User: The target is a NUDIX domain-containing protein from Rhizobium: MHPPRHPPELNAKMPASAGGRKVDQSGAICCRVERGGKLSVLLLTSRDTGRWVIPKGYLQRKEKPYRCAQREAFEEAGIIGKVRKRPLGYYTYLKDQETSLAVSVHLLRFKEESDRFPECTQRRKIWIAPAEAALLVEEPELQALFRLIDADNPLTSQDRLKPRRIAGRRPTADAAVSLATLPSSH
The starting binder is this nanobody: QVQLVESGGGMVQPGGSLRLSCAASGFTLPIEFQSWVRRAPGKGPEWVSTIFVDDGETSYADSVKGRFTISRDNAKNTLYLQMNSLKPEDTALYYCATFDGDSTVGTLHWGQGTQVTVSS

Predicted complex (target, then binder):
Amino acid sequence: MHPPRHPPELNAKMPASAGGRKVDQSGAICCRVERGGKLSVLLLTSRDTGRWVIPKGYLQRKEKPYRCAQREAFEEAGIIGKVRKRPLGYYTYLKDQETSLAVSVHLLRFKEESDRFPECTQRRKIWIAPAEAALLVEEPELQALFRLIDADNPLTSQDRLKPRRIAGRRPTADAAVSLATLPSSH
Amino acid sequence: QVQLVESGGGMVQPGGSLRLSCAASGFTLPIEFQSWVRRAPGKGPEWVSTIFVDDGETSYADSVKGRFTISRDNAKNTLYLQMNSLKPEDTALYYCATFDGDSTVGTLHWGQGTQVTVSS
Repeated sequence: MHPPRHPPELNAKMPASAGGRKVDQSGAICCRVERGGKLSVLLLTSRDTGRWVIPKGYLQRKEKPYRCAQREAFEEAGIIGKVRKRPLGYYTYLKDQETSLAVSVHLLRFKEESDRFPECTQRRKIWIAPAEAALLVEEPELQALFRLIDADNPLTSQDRLKPRRIAGRRPTADAAVSLATLPSSH
Repeated sequence: QVQLVESGGGMVQPGGSLRLSCAASGFTLPIEFQSWVRRAPGKGPEWVSTIFVDDGETSYADSVKGRFTISRDNAKNTLYLQMNSLKPEDTALYYCATFDGDSTVGTLHWGQGTQVTVSS
């Protein structure tokens, strides 16, 4: 279970200095506002394992994390949008069951979708409610980030999907819907 | 209307095997994939495995890879999970989740779950 969620309250304010939380990769949670004001988010299949992931990849030389997230959203999914510079949060995963990689996660507000992009035939792509996305991804910290988004401000881009501390963000009707969509003994 | 009915759960000793089934009916939109998701006592949901309907591509959580096998009978619209080398940690309520889509956004549907208990 390491590295643990070092900011367990999901303090999105990483040190701005170069000595902040070190990441190997950056990824984007691409958000689209659907009819009725509900949010959907994008998932892709990993080319290696077929697991549901967000668009993500390694930082290029001197590349800012948010720029990497924006670039990968286009290269892997054909998504063009406005990316938040400050990460929503972070997660770790094991690549090839051996190497622990840290990923910074940035919200990206959907603007348009291109049919022509580098990986257009290589991955399956779905748009799904954030609560449901949390049930399909494997990484616990990424699940928590989707649940944070699902705590429902389906209101438009004027709220800018600003992250709050996960522990301090109170569930609303959307969180109840998330629990209701997974059948339980109740 | 959409219906997902899980079966095949039960009590088994560590090292044992079980085969879960999920019969799907009433879908009017194409099913893109199905997944197994489990919920252990006192814990949140944990994704287990996914299979795509069109080509049978599969994926597994690390915790079950090599022990569990997801499959489908497309003619019967039935999803399976073969669980071998079961451990006490596999004790959970196992749900069939099915994703169908339209031109806007897909929906994940759930069954009622089937209980698996691994205990000596």
Where do they meet?

Model: The nanobody covers target strands bearing R51, W52, I126 and I128, and a helix bearing E132, L135 and L136. Hydrophobic side chains from its CDRs and framework lie against this surface, while acidic CDR2 residues pair with R124 in a target loop. Numbering is sequential along each chain, not by an antibody scheme. All structures and outcomes here are computed predictions, with no binding measurements behind them.

User: The first round is E to D at position 57 in CDR2, where E57 forms a salt bridge with target R124. What happens?

Model: Predicted binding is about the same, so the starting design remains the running best. The shorter D57 only grazes R124. Binder D54 and D55 also pair with that arginine, which may cushion the loss.

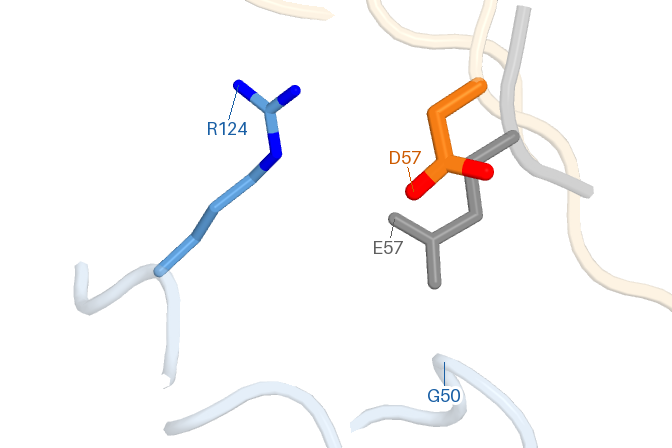
E to D at position 57 near target G50 and R124, with the old side chain gray, the new one orange and target residues blue. The close-ups each come from a single predicted structure, whose polar contacts are dashed; some don't hold up in repeat predictions, and the text doesn't count them.

User: What about F to G at position 33? This CDR1 ring rests against target W52, I126 and L136.

Model: The edit is expected to reduce affinity and is dropped. G33 has no stable contact, and binder F99 trades target I128 for W52. Removing the ring probably leaves a hydrophobic gap.

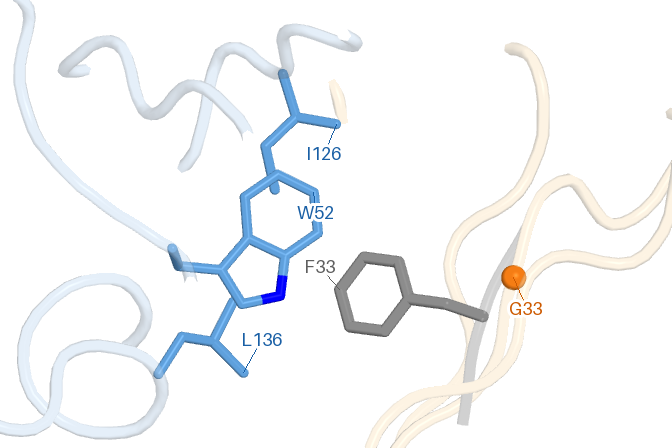
F to G at position 33, with target W52, I126 and L136.

User: In CDR3, F99 lies against target I126 and I128. How does F to W at position 99 fare?

Model: It is far superior by the score and becomes the running best. W99 meets the same isoleucines, so new partners do not explain the gain. Its larger ring may cover their branched side chains more fully.

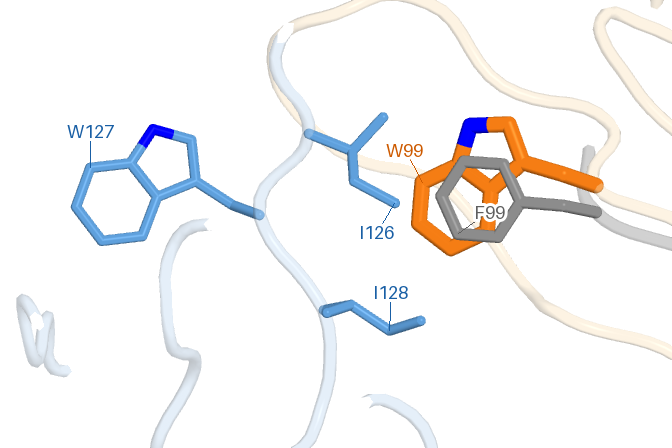
F to W at position 99 beside target I126, W127 and I128.

User: With W99 carried forward, what does F to N at position 52 do? This CDR2 residue contacts target T45, W52 and R124.

Model: It is predicted to weaken binding greatly, so F52 stays. N52 reaches only R124, and the binder shifts on the target. A small polar amide probably cannot replace the ring's packing against T45 and W52.

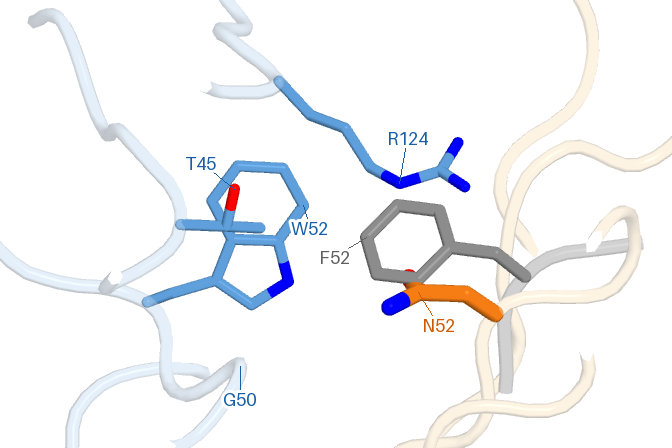
F to N at position 52 among target T45, G50, W52 and R124.

User: Next come W to F at position 99 and T to S at position 104. W99 covers target I126 and I128, while T104 now just brushes target R32 and W127.

Model: The pair is far inferior by the score and is discarded. F99 retains both isoleucines, S104 grazes W127, and binder L108 gains target I128. Undoing the earlier tryptophan gain is the likely cost, though this round does not separate the edits.

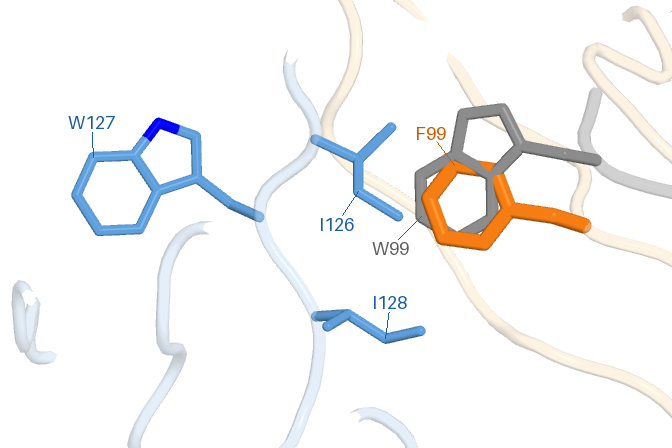
W to F at position 99, with target I126, W127 and I128.

User: And T to S at position 104 with V to R at position 105? T104 lightly touches target R32 and W127, and V105 has no lasting contact.

Model: Together they are expected to enhance affinity, and both join W99 in the running best. The S104 backbone hydrogen-bonds to R32, while R105 skims target E34 and W127. Binder T107 and the L108 backbone gain hydrogen bonds to target E132, and L108 also meets I128. CDR3 may be better seated overall, but neither edit can take the credit alone.

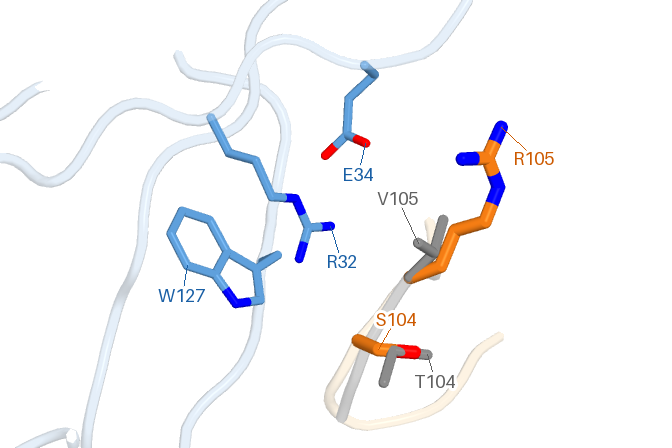
T to S at position 104 and V to R at position 105 near target R32, E34 and W127.

User: From there, what about W to F at position 99 with D to L at position 102? W99 sits on target I126 and I128, and D102 grazes I126.

Model: This is predicted to weaken binding sharply, and neither edit is kept. F99 still meets the isoleucines, but L102 finds no steady partner. Hydrogen bonds from binder S103 to target W127, and from binder T107 and L108 to target E132, disappear. The smaller ring may support the loop less well, although L102 could contribute.

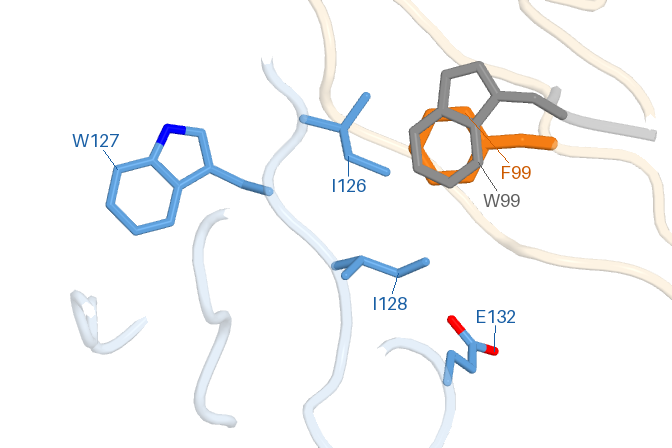
W to F at position 99 alongside target I126, W127, I128 and E132.

User: Another round combines E to Y at position 32, in CDR1, with S to P at position 103. E32 has no stable contact, and S103 hydrogen-bonds to target W127, backbone to backbone.

Model: The score is about level, leaving the running best unchanged. Y32 and P103 both lean on target I126, and the W127 bond survives. The binder shifts, its S59 bonding to the backbone of target G50, while CDR3 loses its E132 hydrogen bonds and L108 leaves target I128. Gains and losses may cancel.

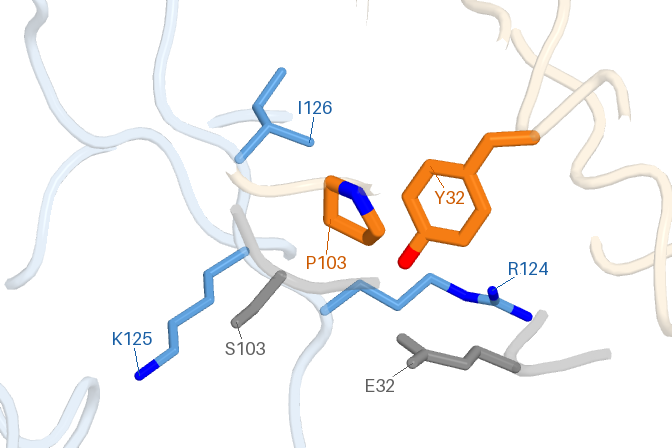
S to P at position 103 and E to Y at position 32, with target R124, K125 and I126.

User: What does E to Y at position 32 do alone, replacing that unengaged glutamate?

Model: Expected affinity hardly moves, so E32 stays. Y32 again contacts target I126, while binder L108 loses target I128. Extra packing on I126 may add little because binder F33 and W99 already cover it.

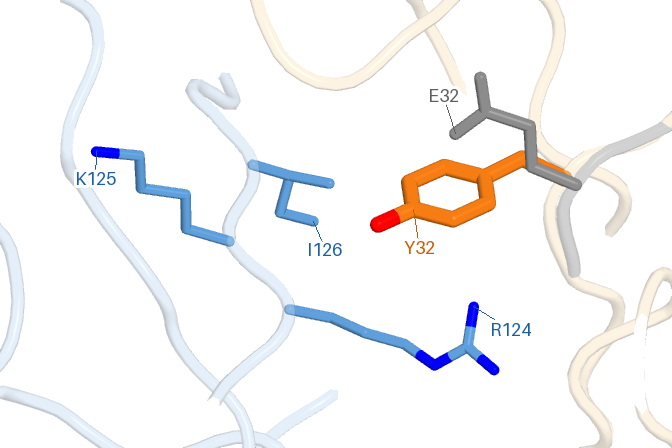
E to Y at position 32 near target R124, K125 and I126, with the old binder laid onto the new pose.

User: How about D to Y at position 54 with L to M at position 108? D54 pairs with target R124. L108 contacts target I128, E132 and L136, and its backbone hydrogen-bonds to E132.

Model: By the score this design is inferior, and it is set aside. Y54 has no steady contact, and M108 keeps only the packing against E132. The lost salt bridge, a poorer fit of the flexible methionine, or both could be responsible.

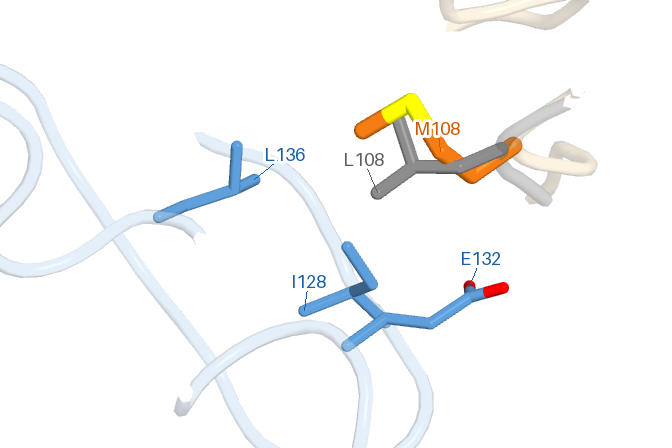
L to M at position 108, with target I128, E132 and L136.

User: Binder D100 has no regular contact with the target. What follows from D to S at position 100?

Model: Predicted binding is essentially unchanged, and the edit is not adopted. S100 is equally unengaged. Binder S104 and T107 lose their hydrogen bonds to target R32 and E132, and L108 leaves target I128, suggesting that these contacts are not decisive.

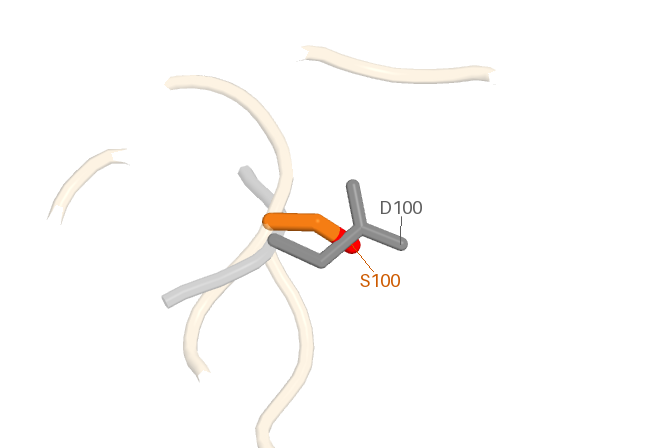
D to S at position 100, with no target residue close enough to draw.

User: Now take D to Y at position 54 with S to W at position 104. D54 has its salt bridge to target R124, and the S104 backbone bonds to target R32.

Model: This roughly ties with the running best, which stands. Y54 again lacks a partner, while W104 keeps the backbone bond and lies against target R32, F110 and W127. The new packing may offset the lost salt bridge, or both may matter little.

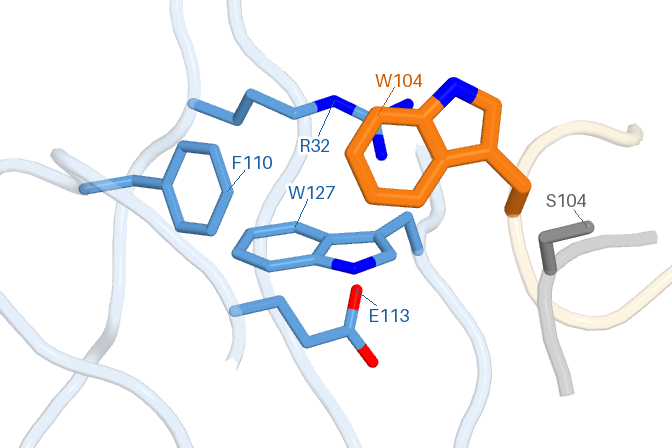
S to W at position 104 among target R32, F110, E113 and W127.

User: What of L to F at position 108? The leucine touches target I128, E132 and L136, with a backbone hydrogen bond to E132.

Model: It is expected to reduce affinity substantially, so L108 remains. F108 touches the same residues, but both its backbone bond and binder T107's bond to E132 are gone. The rigid, bulkier ring probably fits poorly between the target's strand and helix.

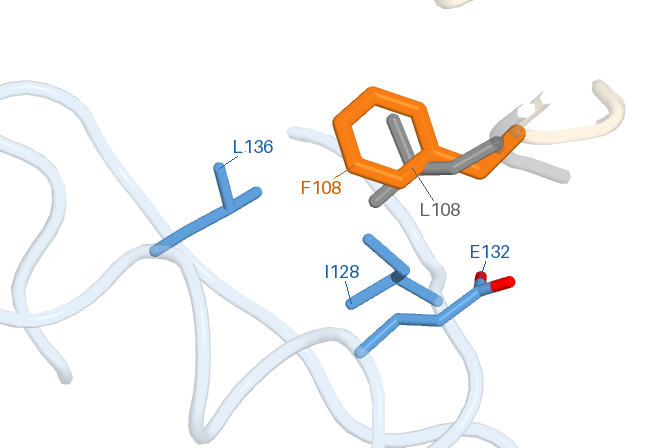
L to F at position 108 beside target I128, E132 and L136, with the old binder overlaid on the new pose.

User: Consider S to D at position 103 with T to N at position 107. S103 bonds to the backbone of target W127, and T107 to target E132.

Model: Little change in affinity is predicted, and neither edit is carried forward. Both new residues lack stable contacts, and binder L108 loses target I128 and its E132 bond. Binder S104, however, leaves target R32, meets K125 and takes over the backbone pairing with W127, which may compensate.

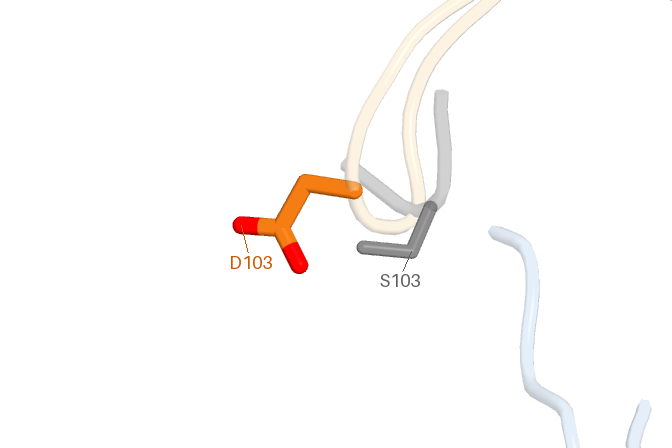
S to D at position 103, with the old binder laid onto the new pose and no target residue near enough to show.

User: What happens with W to F at position 99 alone, where the tryptophan covers target I126 and I128?

Model: The result is far inferior by the score, so W99 is retained. F99 touches both isoleucines, but the binder moves and loses its hydrogen bonds to target E132. Binder S59 gains a bond to target G50, and S103 meets target I126, apparently without making up the loss. This isolates position 99 and supports the idea that the broader ring fits better.

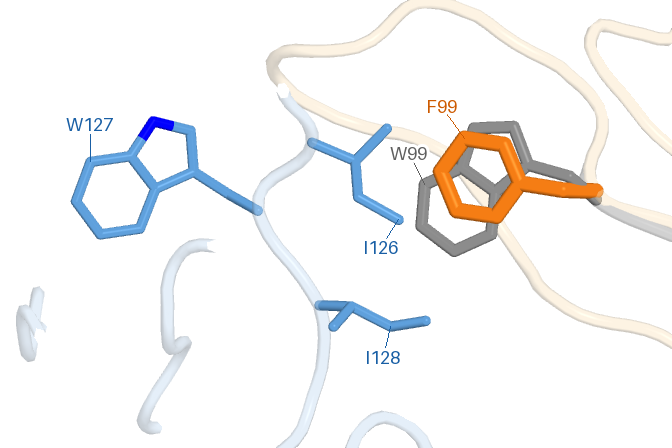
W to F at position 99 near target I126, W127 and I128, with the old binder superposed on the new pose.

User: And W to L at position 99 with G to R at position 106? W99 rests on target I126 and I128, while G106 skims target W127 and E132.

Model: The combination is predicted to weaken binding greatly and is rejected. L99 scarcely reaches the isoleucines. R106 contacts target E34, W127 and I128 and pairs backbones with A129. In the shifted pose, binder S59 bonds to target G50 and T107 leans on target E132, but binder S103, S104 and T107 lose their hydrogen bonds. Losing tryptophan is the likely cause, though the effect of R106 is not isolated.

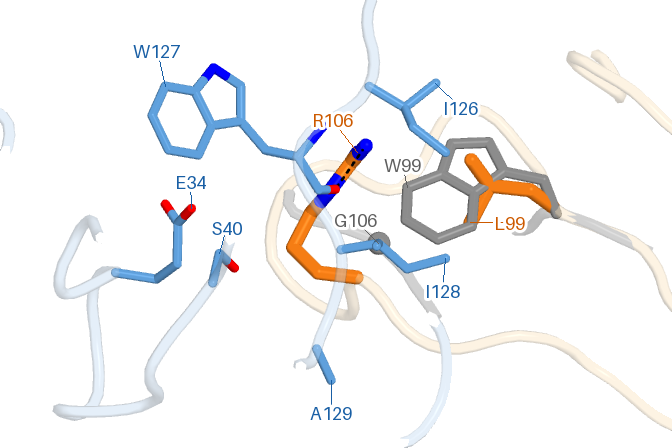
G to R at position 106 and W to L at position 99 near target E34, I126, W127, I128 and A129, with the old binder overlaid on the new pose.

User: Which design is best overall?

Model: It carries F to W at position 99, T to S at position 104 and V to R at position 105: QVQLVESGGGMVQPGGSLRLSCAASGFTLPIEFQSWVRRAPGKGPEWVSTIFVDDGETSYADSVKGRFTISRDNAKNTLYLQMNSLKPEDTALYYCATWDGDSSRGTLHWGQGTQVTVSS
It is far superior to the start by the score, and its interface is predicted with confidence.

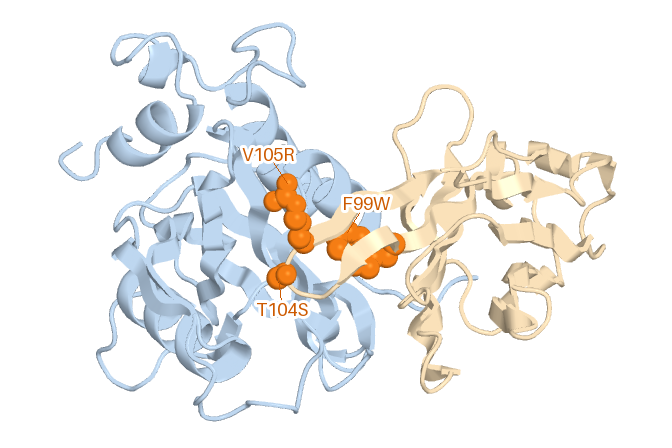
The whole final complex, with the target pale blue, the binder pale orange and side chains that differ from the start as orange spheres.

User: What does this target want from a binder?

Model: The predictions favor well-fitted hydrophobic side chains: tryptophan at 99 over target I126 and I128, phenylalanines at 33 and 52 around target W52, and leucine at 108 against target I128, E132 and L136. They also favor S104 and R105 taken together. Acidic CDR2 residues complement target R124, though the salt bridge from 57 appears dispensable. Framework P45, W47 and W110 cover the target helix, but no round tests them.

The edits to avoid are smaller side chains at 99, glycine at 33, asparagine at 52 and phenylalanine at 108, with methionine there also suspect. Added aromatic contacts at 32 or 104 bring no clear predicted gain in the designs tried.